The target is an AlpA family phage regulatory protein: MSTTFISPTPEQRLQVLRNYGEQGDRLVRERERQRITSISRSTAWKLEQVGKFPQRKSIGLKSCGWLLSDLLCWINER

The starting antibody Fv, with heavy (HC) and light (LC) chains each numbered sequentially, is: VH: QVQLVQSGAEVKKPGASVKVSCKAFGYTFINLPIHWVRQAPGQGLEWVGWIILGFGLTNYAQKFQGRVTMTRDTSISTAYMELSRLRSDDTAVYYCARNAPFIGGLAIWGQGTMVTVSS VL: DIQMTQSPSSVSASVGDRVTIACRASESVEDYLNWYQQRPGKAPQLLIYAASRLHSGVPSRFSGSGSGTDFTLTINSLQPEDFATYYCQQSYTDAQTFGGGTKLEIK

All structures and substitution effects are inferred from computational predictions of the complex, and none is measured.

## Variant 1

With HC I30Q+F102E, predicted affinity falls, and the starting design remains the parent. HC F102 lies against Y20, I36, L68 and L72 (residues without a chain label are the target's) and shares a backbone hydrogen bond with R35. Glutamate forfeits these contacts and approaches the like-charged E22, probably a greater cost than the shift of HC residue 30 from E77 to R78.

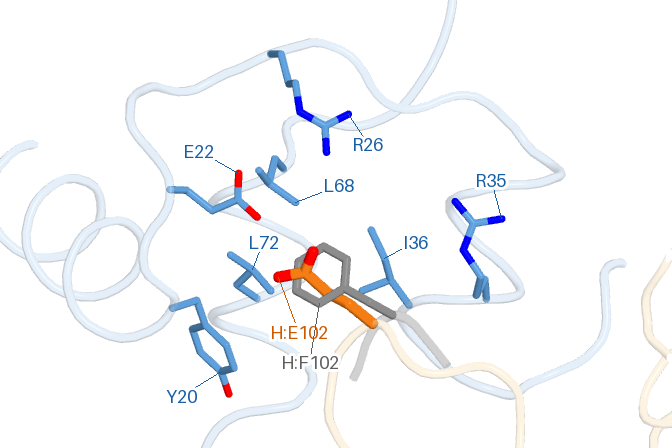
HC F102E, with the old side chain gray, the new one orange, and target residues including Y20, E22 and I36 blue. The close-ups each come from a single predicted structure, whose polar contacts are dashed; only those that persist from model to model count as bonds in the text.

## Variant 2

HC F29P+I30T is predicted to strengthen binding and becomes the parent. Proline rests on I75, which phenylalanine only grazes. Threonine replaces packing against E77 with hydrogen bonds to the backbones of I75 and E77. Either substitution could account for the gain, which comes despite a lost hydrogen bond between LC Y92 and Q34.

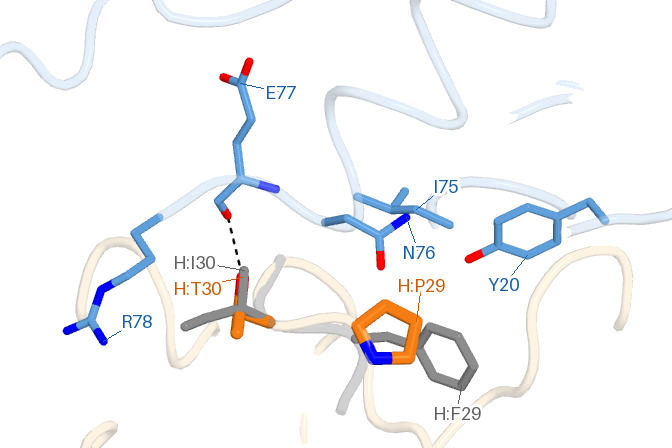
HC F29P+I30T beside I75, N76 and E77.

## Variant 3

The modelled interface deteriorates sharply with LC A50K+T93D. In the parent, LC A50 and LC T93 lie at the fringes of R35 and S40, respectively. Lysine might repel R35, but the variant cannot be placed reliably on the target, so no contacts support an explanation.

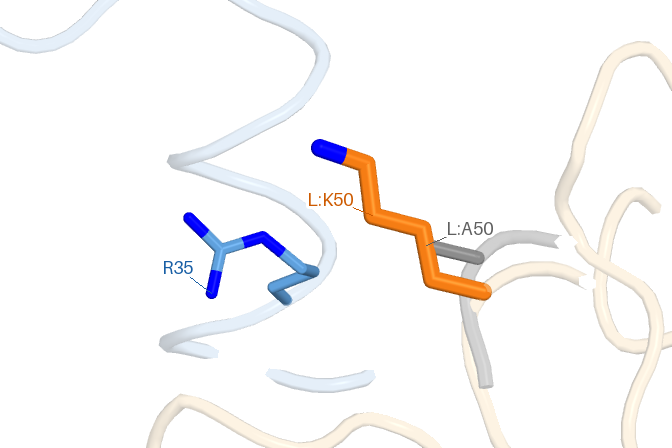
LC A50K shown with R35.

## Variant 4

HC P29F + LC E30Q leaves predicted affinity about level, and the parent is retained. Phenylalanine keeps the I75 contact, while glutamine gives up a salt bridge to R31. HC T30 loses its backbone bond to I75, but new ones from HC F102 to I36 and HC I103 to S38 may compensate.

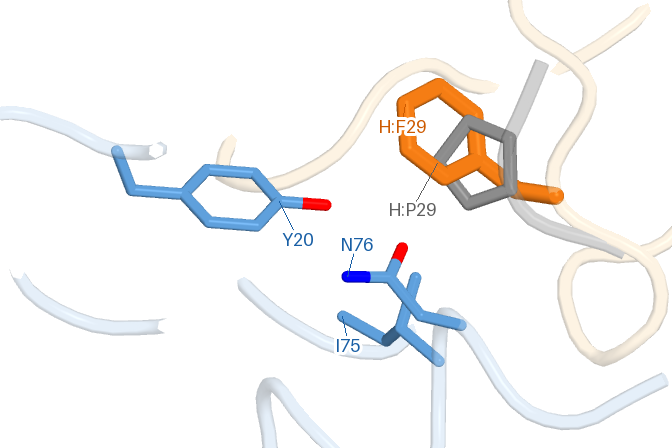
HC P29F near Y20, I75 and N76.

## Variant 5

Predicted affinity decreases with HC F102L + LC S91N. Leucine retains only the I36 contact, and neighbouring HC residues lose their hold on R35, S38 and I75. Because LC N91 preserves the backbone bond to Q34, the likelier cause is that leucine, although hydrophobic, is too small to span the patch that phenylalanine covers.

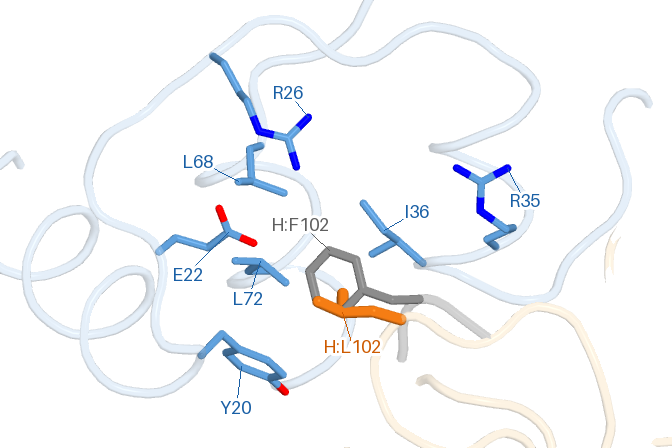
HC F102L with Y20, I36, L68 and L72.

## Variant 6

HC I103D + LC D94T is predicted to be severely damaging. In the parent, HC I103 shares a backbone bond with R35, and LC D94 hydrogen-bonds to S40 and T43. Removing that carboxylate, or adding one beside hydrophobic HC F102, could be costly, but the variant yields no dependable complex in which to examine either idea.

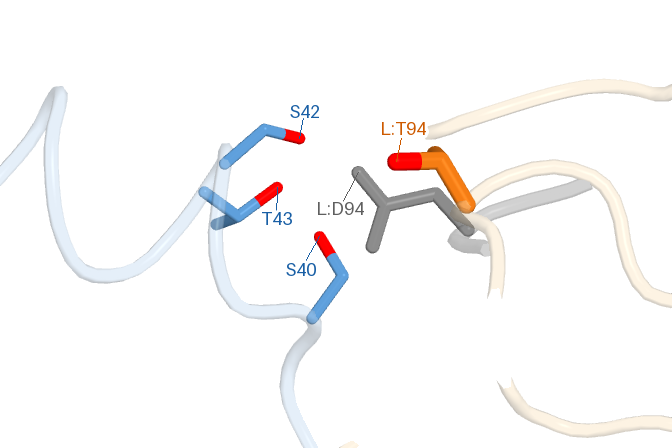
LC D94T, superimposed on the parent's pose, with S40, S42 and T43.

## Variant 7

HC F102W + LC R53D is predicted to be tolerated, without displacing the parent. Tryptophan preserves the contacts of phenylalanine and adds a hydrogen bond to E32, while aspartate turns a like-charge pairing with R35 into a salt bridge. However, HC I103 and LC Y49 lose their R35 contacts, which may offset these gains.

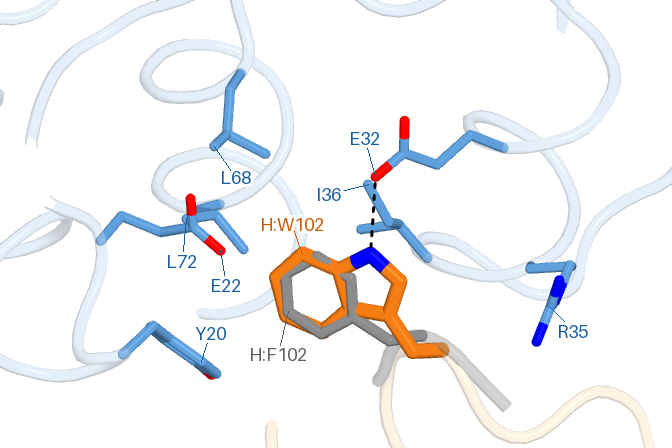
HC F102W among Y20, E32, I36, L68 and L72.

## Variant 8

LC D31W+R53E is predicted to weaken binding. Tryptophan lies against R31 in place of the aspartate's salt bridge. The new glutamate pairs with R31 and removes the positive charge near R35, but LC E30 loses its own bridge to R31. The net loss of charge pairing plausibly explains the decline.

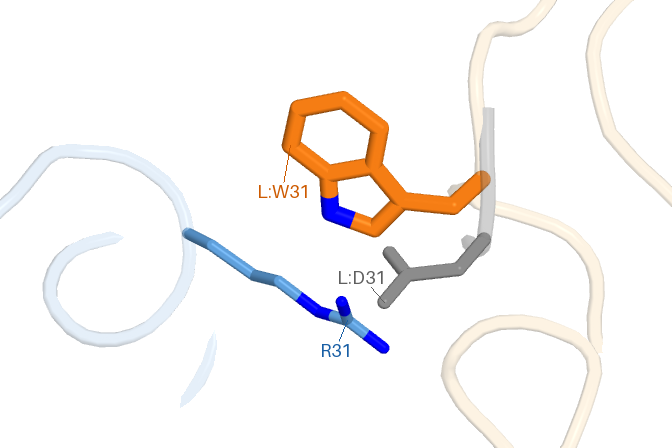
LC D31W next to R31.

## Variant 9

Predicted affinity rises with HC L32I + LC Y32F, and both substitutions are carried forward. Isoleucine keeps the I75 contact but not that with T37, and phenylalanine covers R31 and Q34 as tyrosine does. The benefit may be indirect: although LC Y49 leaves R35, LC D31 gains a salt bridge there, and LC Y92 recovers its backbone bond to Q34.

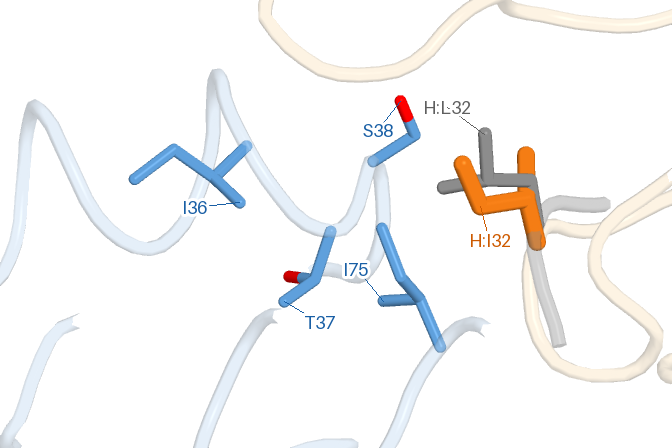
HC L32I with I36, T37, S38 and I75.

## Variant 10

With HC F55M + LC F32E, the modelled interface deteriorates. Methionine stays on L47 but exchanges M1 and W74 for K52. Glutamate only brushes R31 and Q34, and HC F102 loses Y20. New salt bridges from LC E30 to R41 and LC D31 to R31 apparently cannot replace the aromatic packing.

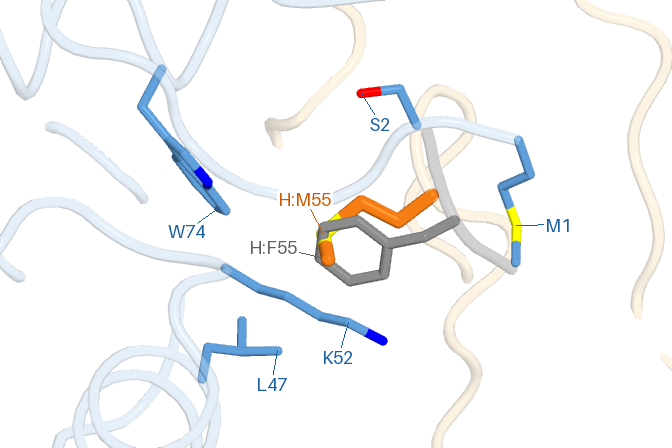
HC F55M with M1, L47, K52 and W74.

## Variant 11

HC N99S + LC R53K makes little difference to predicted affinity, so the parent stands. Serine hydrogen-bonds to S38 where asparagine leans against it, and lysine keeps a positive charge near R35. Both substitutions largely conserve the local chemistry.

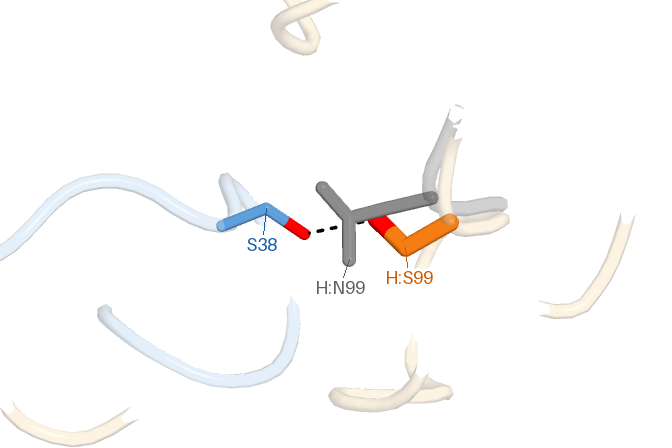
HC N99S beside S38.

## Variant 12

Predicted affinity falls with HC L57F+I103W. Phenylalanine settles against T43, which leucine scarcely reaches, while tryptophan remains as marginal to R35 and S38 as isoleucine. These contacts do not explain the decline.

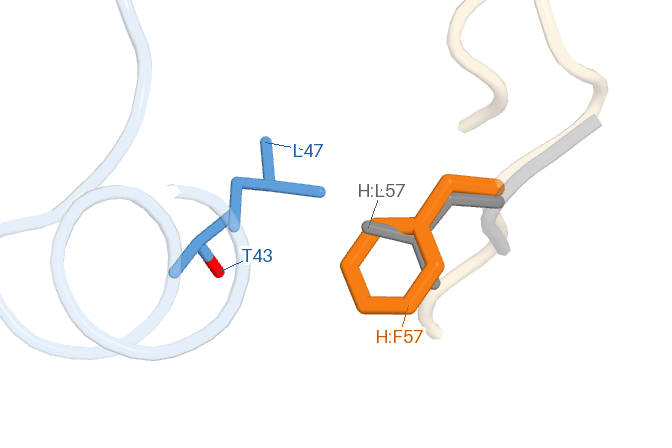
HC L57F near T43 and L47.

## Variant 13

HC T30S+G54P is predicted to be roughly neutral and is not adopted. Serine loses the threonine's hydrogen bonds to the I75 and E77 backbones. Proline, replacing a glycine that only skirts M1, meets R78, and LC D94 gains a hydrogen bond to S42, perhaps balancing the loss.

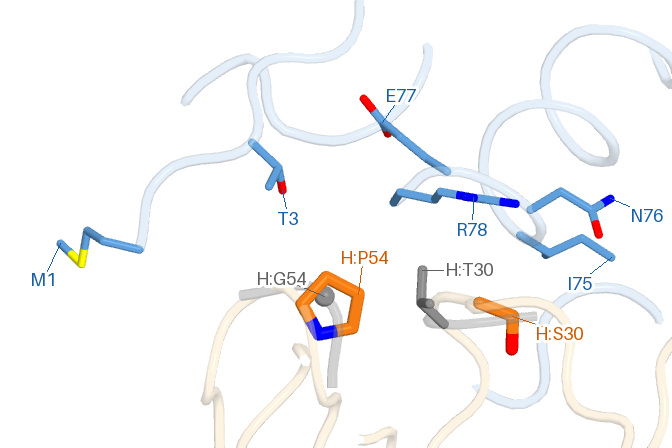
HC T30S+G54P with M1, I75, E77 and R78.

## Variant 14

HC P29F+N31W causes a large decrease in predicted affinity. Tryptophan adds contacts with T3 and E77, but the backbone bonds from HC residues 30 and 31 to I75 disappear. Phenylalanine hardly engages I75, and HC Y27 and HC P33 lose packing as well. Since HC P29F is tolerated in variant 4, the bulky tryptophan may be displacing the loop, although its effect is not isolated.

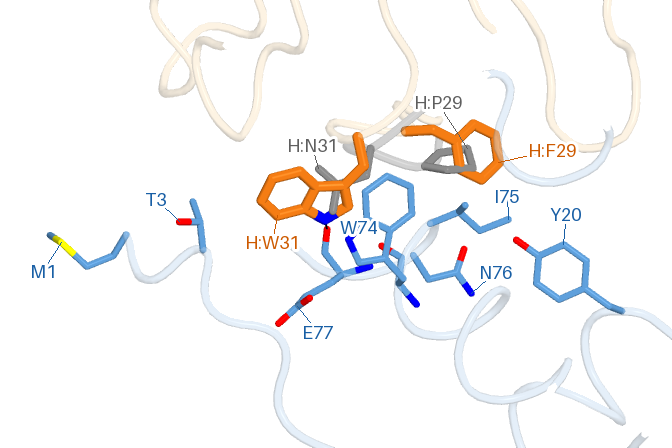
HC P29F+N31W with T3, W74, I75 and E77.

## Variant 15

HC I32H + LC E30W is predicted to be damaging. Histidine keeps I75 and adds T37 and a hydrogen bond to the I36 backbone, yet HC T30 and HC N31 again lose their backbone bonds to I75. Tryptophan reduces a salt bridge with R31 to simple packing. Either loss could outweigh the additions.

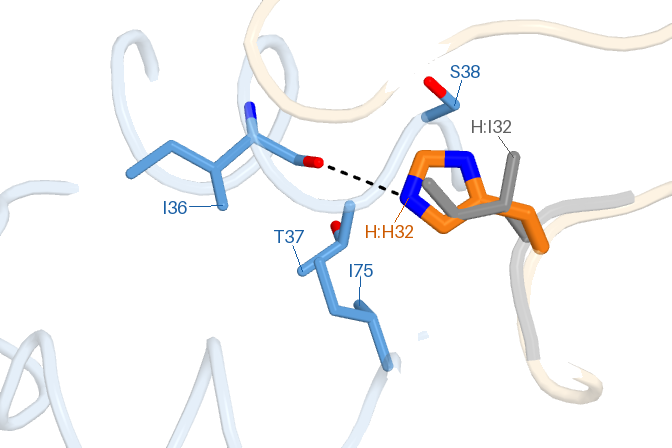
HC I32H beside I36, T37 and I75.

## Variant 16

The modelled interface improves with HC F55L+A100E, which is adopted. Leucine keeps L47 while releasing M1 and W74, and glutamate, replacing an alanine at the edge of S38, finds no consistent partner. HC I32 gains packing against T37, but the contacts otherwise offer little explanation.

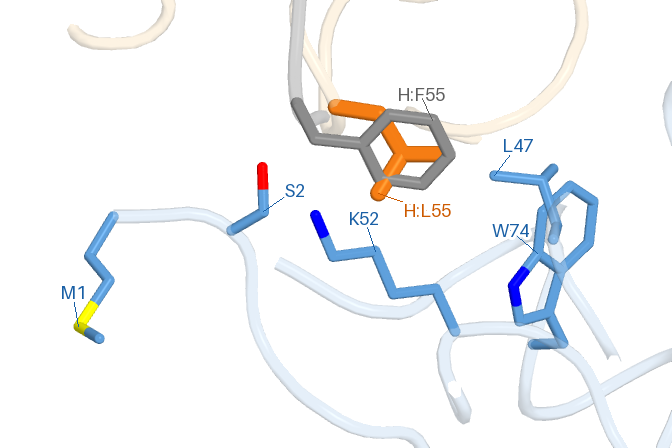
HC F55L with M1, L47 and W74.

## The resulting design

Variant 16 is the best of the series, with predicted affinity far above that of the starting design. It carries HC F29P+I30T+L32I+F55L+A100E and LC Y32F.

Its sequence is: VH: QVQLVQSGAEVKKPGASVKVSCKAFGYTPTNIPIHWVRQAPGQGLEWVGWIILGLGLTNYAQKFQGRVTMTRDTSISTAYMELSRLRSDDTAVYYCARNEPFIGGLAIWGQGTMVTVSS VL: DIQMTQSPSSVSASVGDRVTIACRASESVEDFLNWYQQRPGKAPQLLIYAASRLHSGVPSRFSGSGSGTDFTLTINSLQPEDFATYYCQQSYTDAQTFGGGTKLEIK

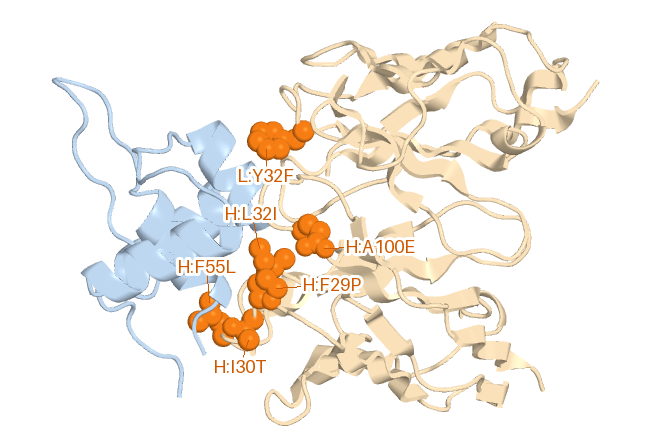
The final complex, with the target pale blue, the binder pale orange, and side chains that differ from the start as orange spheres.

## What the predictions favor

Because substitutions come in pairs, preferences at single positions remain inferences. The predictions favor a large aromatic residue at HC 102 to cover Y20, I36, L68 and L72: phenylalanine or tryptophan fits, whereas leucine and glutamate lose most or all of that packing. They also favor an HC loop lying close along W74 to E77, with threonine at HC 30 and asparagine at HC 31 bonding to the target's backbone, flanked by proline at HC 29 and an aliphatic residue at HC 32. Leucines at HC 55 and HC 57 suffice for L47.

On the light chain, the preferred arrangement places acidic residues at LC 30 and LC 31 opposite R31 and R35, an aromatic ring at LC 32 over R31 and Q34, and aspartate at LC 94 against S40 and T43. The predictions argue against trading these acids for tryptophan or threonine, replacing the aromatic anchors with glutamate and, more tentatively, adding positive charge near R35. Extra bulk is likewise disfavored where it gains side-chain contacts at the expense of the backbone hydrogen bonds to I75.